The target is a TonB-dependent receptor plug domain-containing protein from Flavobacteriaceae.

Target sequence: MSCKSQQDGVIIESAKQPNNEVSNLKVEIPLSDYLRQLSGVTVRGSGDDISIRVRSGGNSLVMSSEPLFLINGNQFNGSFNELTGIISTADIKSVQVYKDASDTSFYGVRGANGVISIKLK

Starting nanobody, numbered sequentially along the chain: QVQLVESGGGLVQPGGSLRLSCAASGSLLDFGSIGWYRQAPGEQRESVASMSKNGKEFYADSVKGRFTISRDNAKNTVALQMNSLKPEDTAVYYCHAFKITGQDSENYWGQGTQVTVSS

A model of the two together, with the target as the first chain:
Amino acid sequence: MSCKSQQDGVIIESAKQPNNEVSNLKVEIPLSDYLRQLSGVTVRGSGDDISIRVRSGGNSLVMSSEPLFLINGNQFNGSFNELTGIISTADIKSVQVYKDASDTSFYGVRGANGVISIKLK
Amino acid sequence: QVQLVESGGGLVQPGGSLRLSCAASGSLLDFGSIGWYRQAPGEQRESVASMSKNGKEFYADSVKGRFTISRDNAKNTVALQMNSLKPEDTAVYYCHAFKITGQDSENYWGQGTQVTVSS
């Protein structure tokens, strides 16, 4: 009886993971590595100089090429590096990327480079 | 309800210095982030400097080496020392805090203080 549901540290990240979402994040794995798993997300750099890009449908006229980060639905207007200073991977329930204009237009020009939504436990 | 009150803005000549202060109505340790944004006329509000709960500092590239953020947890204040000011630093400067409470989060903004760098 090899029970697949025995929960012995084997992570069942999600029964249904969309291409745009990751959950079951472990503290030993950097958030940037999880972001790299999301469709259309590019992670560049290392250490304290990491930048995130989301492939979206057009050129951005805003000053920053990074996506808009949301924490529990509210806009965090800082960079990815600032974001990692206020949350840890252990606190994260899920991360979801929005790339299409139908999903990002609510945020105006701030959503033009894509939106990464982080929900906490 | 968190309240943030800025002070220290004013008119200064290029190359001069100003020190901004922000008084918070609650403990600074309750915020994940506290810091400063600025907005020039016709521009979007941009991050200038911030400090995480753990004391990690962040600066916009345009101000690195010239501006220094600091905080006093006993007085619940955060300060921005602005040296070598340029006309490009002219803006309204806003104190900002980001608070995370369980599955909720919230942005808090001060009313802003005008900094004008002009000869």

However plausible they look, the structures and binding effects here are computed, not measured.

## Candidate 1

Problem: The starting nanobody, our first reference, has no reliable modelled pose and so no contacts to list. What do S33L in CDR1 and D104S in CDR3 do?

Solution: The pair is predicted to strengthen binding and becomes the reference. L33 rests against target F76 and E82, while S104 grazes target N72. Added nonpolar contact or the removed charge could be responsible.

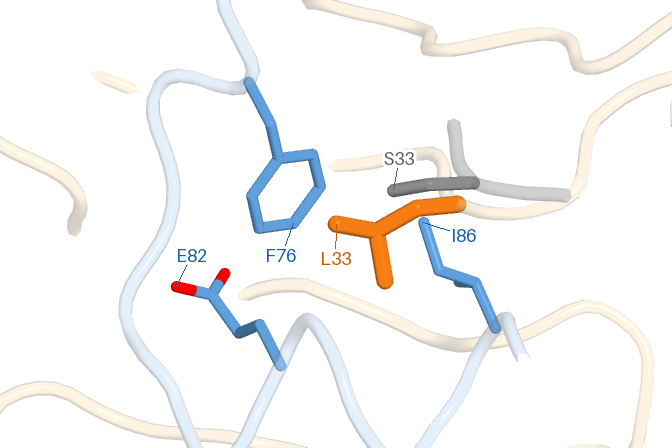
S33L beside target F76, E82 and I86, with the old side chain gray, the new one orange and target residues blue. In every panel, a dashed line is a polar contact in that particular model; the text follows the consensus of the predictions, so the two can differ.

## Candidate 2

Problem: Binder S52 in CDR2 grazes target G85, while Q103 in CDR3 touches target K121 and hydrogen-bonds through its backbone to target N72. Do S52Q and Q103W help?

Solution: Predicted binding is about unchanged, and the reference stays. Q52 meets G85 and bonds to the target's E82 backbone; W103 keeps only the K121 contact. Gain and loss may cancel.

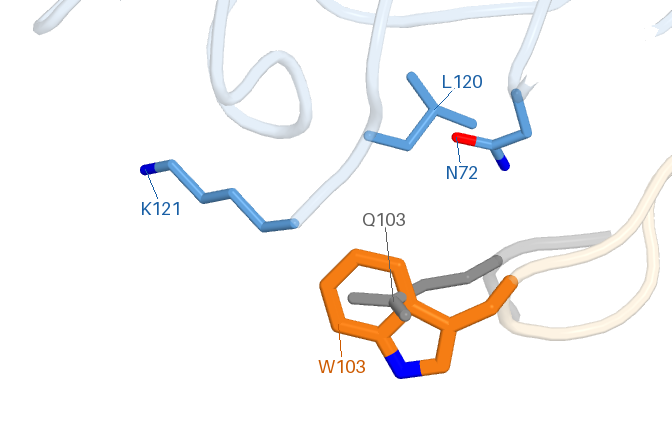
Q103W beside target N72, L120 and K121.

## Candidate 3

Problem: Binder S50 in CDR2 hydrogen-bonds to target E82. What happens when S50G removes its hydroxyl?

Solution: The prediction comes out level, so S50 stays. The bond disappears, as do contacts from binder L33 to target E82 and binder I100 to target I71 and I86. The contacts do not explain this tolerance.

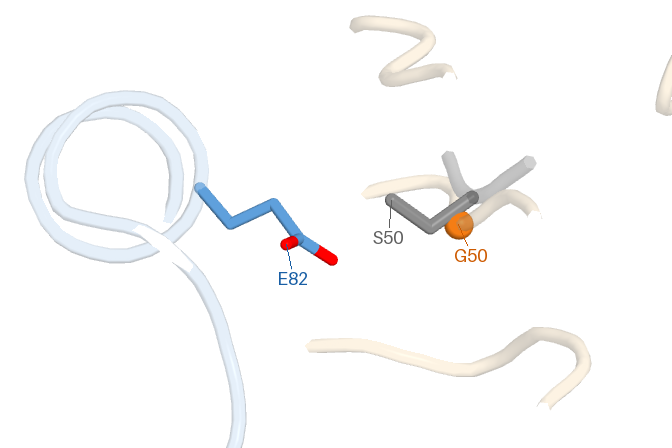
S50G beside target E82.

## Candidate 4

Problem: In CDR3, F98 nestles among target I71, F76 and I86, and S104 brushes target N72. How do F98Y and S104G fare?

Solution: They come out behind in the prediction, without a reliable pose, and are dropped. A hydroxyl may suit that nonpolar patch poorly, or glycine may loosen the loop.

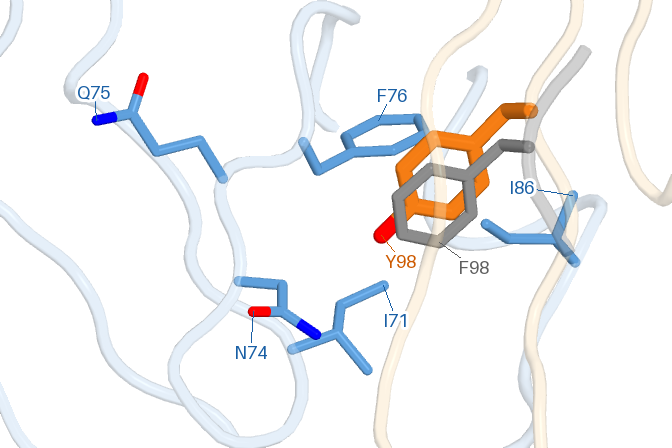
F98Y beside target I71, F76 and I86.

## Candidate 5

Problem: Binder L33 leans on target F76 and E82. What does the polar substitution L33N do?

Solution: It leaves predicted binding much the same, and leucine stays. N33 still meets F76 but loses E82, suggesting that reaching F76 matters more than being strictly nonpolar.

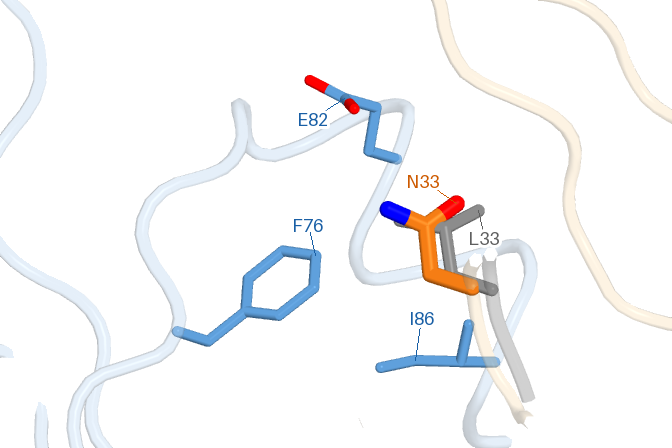
L33N beside target F76, E82 and I86.

## Candidate 6

Problem: Binder F58 in CDR2 lies against target N81 and E82, while Q103 contacts target N72 and K121. What follows from F58N with Q103E?

Solution: This pair is predicted to weaken binding and is set aside. No dependable pose emerges. Losing the ring's broad contact with the target helix is a plausible cause, though Q103E may contribute.

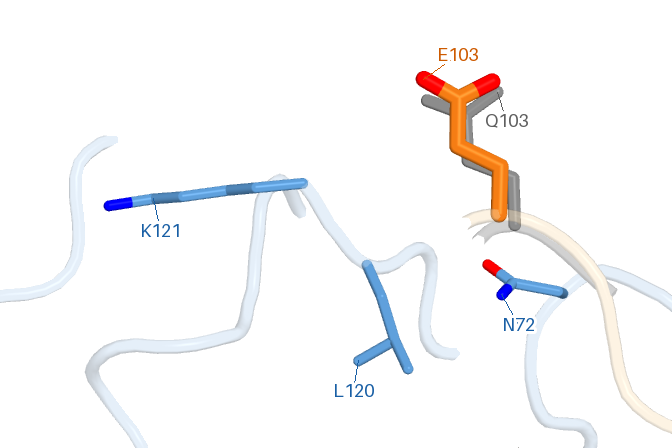
Q103E beside target N72, L120 and K121.

## Candidate 7

Problem: Binder F58 covers target N81 and E82, and F98 sits among target I71, F76 and I86. What about F58Y with F98R?

Solution: The candidate falls far behind in the prediction, its pose uncertain, and the reference stands. Burying arginine's charge among nonpolar side chains would be costly, making F98R the likelier cause.

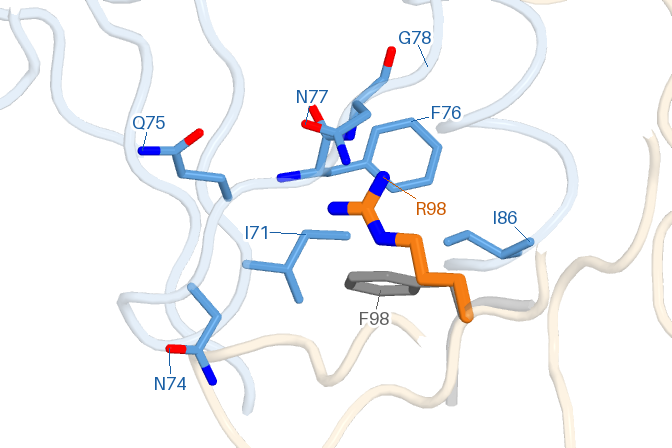
F98R laid onto the earlier design's pose, near target I71, F76 and I86.

## Candidate 8

Problem: Again binder F58 touches target N81 and E82, while Q103 reaches target N72 and K121. How does F58Y do alongside Q103D?

Solution: The pair comes out ahead in the prediction and becomes the reference. Y58 keeps both helix contacts, D103 only skims N72, and binder S104 gains a backbone hydrogen bond to N72. The loop may sit better, but neither substitution can be credited alone.

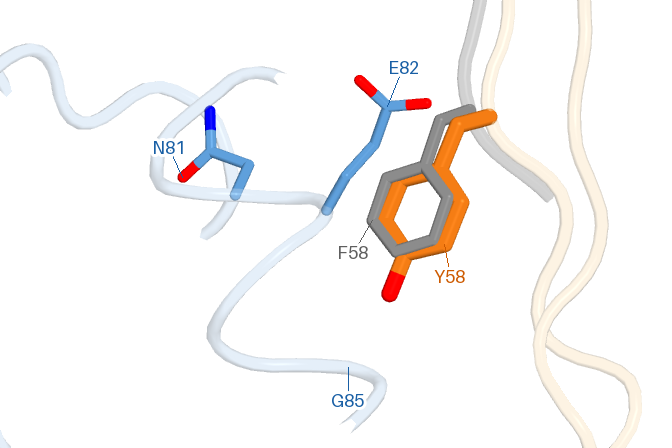
F58Y beside target N81, E82 and G85.

## Candidate 9

Problem: In CDR3, I100 touches target I71, I86 and L120. Binder S105 hydrogen-bonds to the target's I71 backbone and, through its own backbone, to target N74. What do I100N and S105G do?

Solution: They are predicted to weaken binding greatly and are discarded. The model finds no trustworthy pose. An amide probably suits this greasy patch poorly, and glycine may make the loop too flexible.

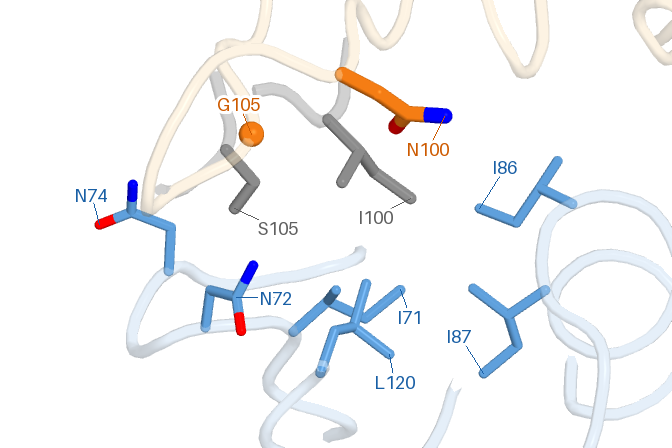
I100N and S105G laid onto the earlier design's pose, near target I71, N74, I86 and L120.

## Candidate 10

Problem: Binder S50 bonds to target E82, and F98 contacts target I71, F76 and I86. Where do S50P and F98Y lead?

Solution: The prediction puts them far behind, with no settled pose, so neither is kept. Since S50G was tolerated, the lost bond seems insufficient explanation. Proline may distort the backbone, or tyrosine's hydroxyl may be buried without a partner.

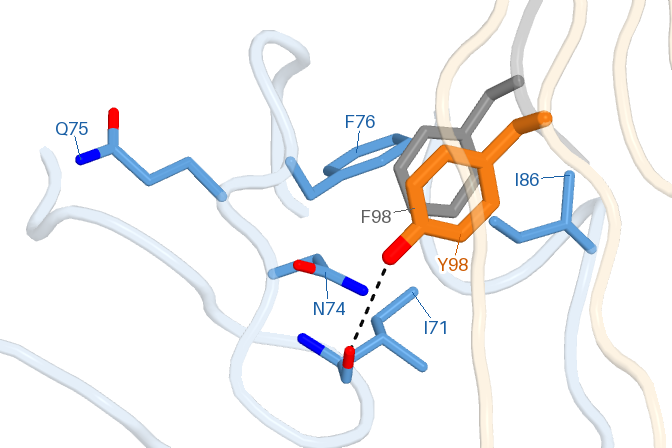
F98Y beside target I71, F76 and I86.

## Candidate 11

Problem: Binder L33 now touches target F76, E82 and I86, and S104's backbone bonds to target N72. What changes with L33I and S104L?

Solution: Binding is predicted to weaken, and the reference holds. I33 keeps E82 and I86 but misses F76. Binder positions 102 and 104 both lose backbone bonds to N72, although S105 gains a bond to target N74. Either the missing F76 contact or the lost bonds could explain the decline.

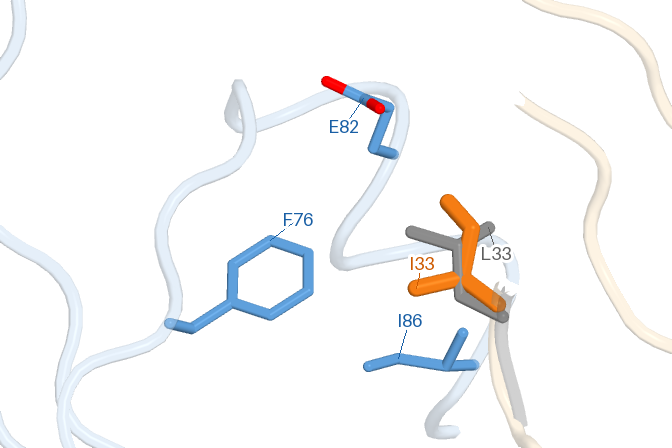
L33I beside target F76, E82 and I86.

## Candidate 12

Problem: Binder Y58 rests on target N81 and E82, and F98 on target I71, F76 and I86. How do the larger side chains of Y58W and F98Y fare?

Solution: They come out far behind in the prediction, lack a credible pose and are dropped. Tryptophan may be too bulky. All three candidates with F98Y have also lost ground, which casts suspicion on it without isolating it.

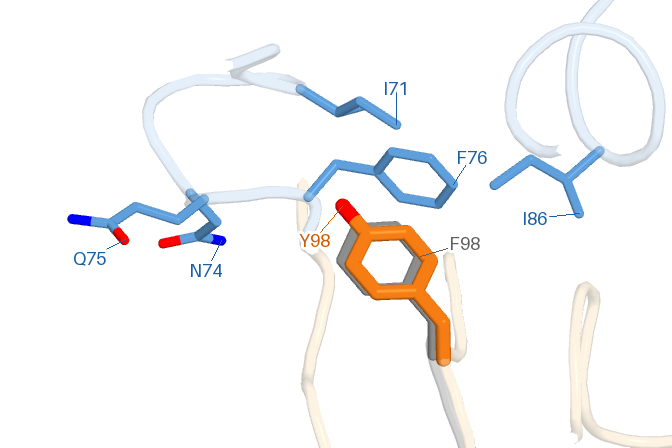
F98Y beside target I71, F76 and I86.

## Candidate 13

Problem: Binder Y58 lies along target N81 and E82. What does Y58N do alone?

Solution: It is predicted to weaken binding sharply, so tyrosine stays. No reliable pose remains. This single substitution shows that position 58 matters in the model, probably because a small amide cannot cover the helix as a ring does.

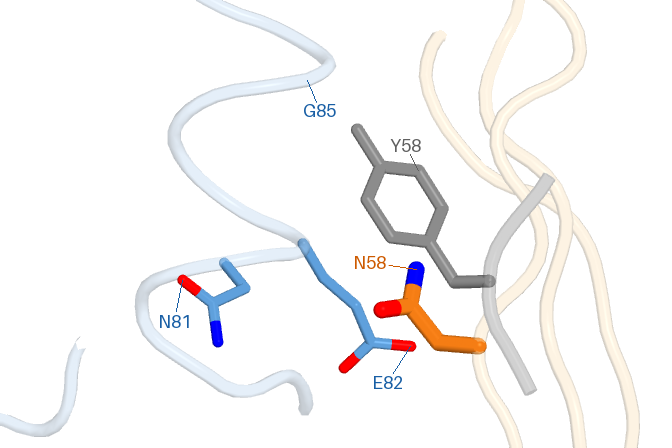
Y58N beside target N81, E82 and G85.

## Candidate 14

Problem: Binder F31 in CDR1 makes no lasting target contact, and S52 just brushes target G85. What do F31M and S52N bring?

Solution: Together they are predicted to strengthen binding, giving a new reference. M31 also lacks steady contact, while N52 hydrogen-bonds to the G85 backbone, which glycine leaves accessible. That bond is the visible gain, but an indirect effect of M31 remains possible.

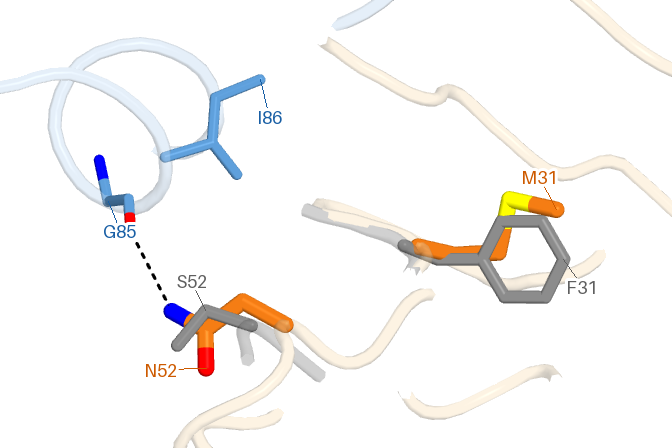
S52N and F31M, with target G85 and I86.

## Candidate 15

Problem: Binder Y58 meets target N81 and E82, and F98 meets target I71, F76 and I86. What if Y58L and F98Q replace both rings?

Solution: The candidate comes out far behind in the prediction and is not kept. Its pose is uncertain. Leucine lacks a flat face and glutamine brings polarity to a nonpolar patch; either could be responsible.

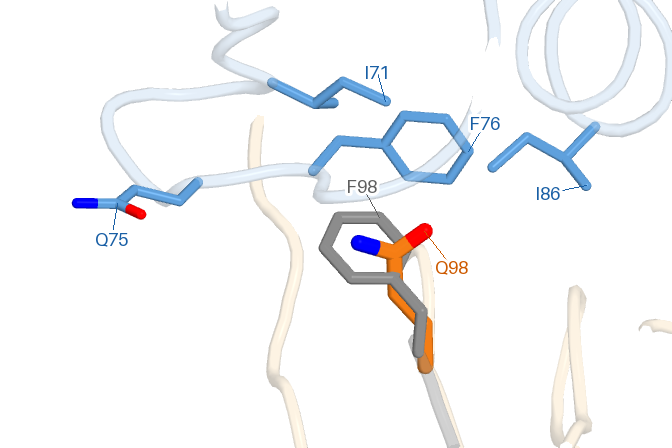
F98Q laid onto the earlier design's pose, near target I71, Q75, F76 and I86.

## Candidate 16

Problem: Binder G32 in CDR1 makes only glancing contact with target I86. What does adding a side chain through G32N do?

Solution: It comes out ahead in the prediction and becomes the reference. N32 settles against I86, apparently filling space that glycine left open. The gain comes even though binder I100 loses I86 and binder D103 loses a backbone bond to target N72.

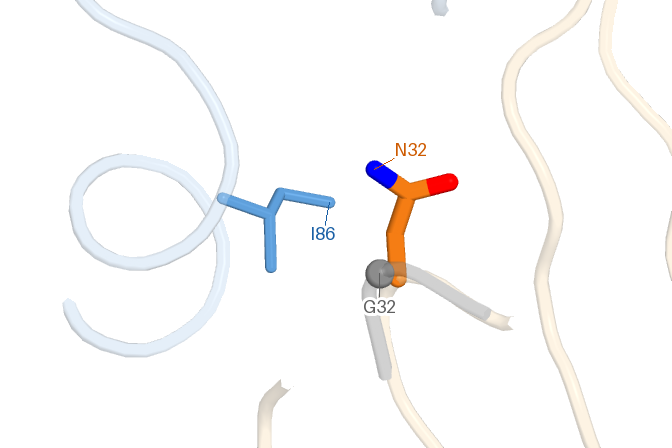
G32N beside target I86.

## Candidate 17

Problem: Binder G102 in CDR3 bonds through its backbone to target N72, and S105 bonds to target I71 and N74. What do G102R and S105A do?

Solution: Predicted binding scarcely moves, and the reference stays. R102 only skims N72 and target K121. A105 rests against I71 and keeps the backbone bond to N74, so serine's hydroxyl appears dispensable.

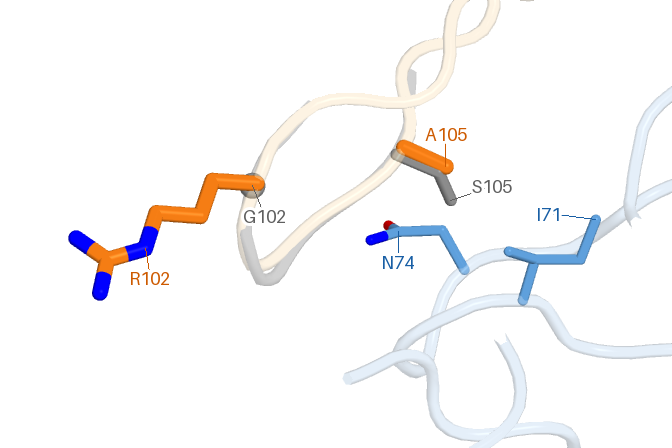
S105A and G102R, with target I71 and N74.

## What the target wants

The best design is candidate 16, carrying F31M, G32N, S33L, S52N, F58Y, Q103D and D104S. It comes out far ahead of the start in the prediction, with a confidently modelled interface.

Final sequence: QVQLVESGGGLVQPGGSLRLSCAASGSLLDMNLIGWYRQAPGEQRESVASMNKNGKEYYADSVKGRFTISRDNAKNTVALQMNSLKPEDTAVYYCHAFKITGDSSENYWGQGTQVTVSS

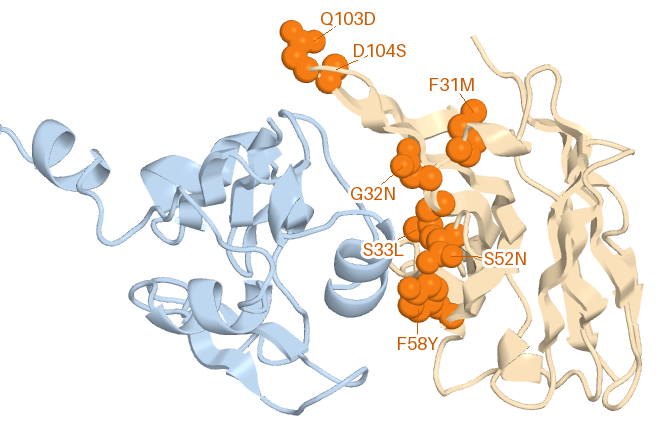
The final complex, target pale blue and binder pale orange, with side chains that differ from the start as orange spheres.

The predictions favor nonpolar side chains over target I71, F76, I86 and L120, supplied by binder F98 and I100. Beside them, they favor asparagine over glycine at binder position 32, and a side chain at 33 that reaches target F76, as leucine and asparagine do.

Along the target helix, they favor phenylalanine or tyrosine at binder position 58, against N81 and E82, and accommodate N52 bonding to the target's G85 backbone. Binder S50's bond to E82 appears optional.

Around this core, binder positions 102, 104 and 105 make backbone hydrogen bonds to target N72 and N74. Binder Y37 and N107 bond to the target backbone at N77 and Q75, and binder K56 forms a salt bridge with target D48, though these three residues were never varied.

The clearest thing to avoid is asparagine at binder position 58. The predictions also disfavor candidates with polar or charged replacements at 98 or 100, proline at 50, or leucine or tryptophan at 58, although each of those came paired with another substitution.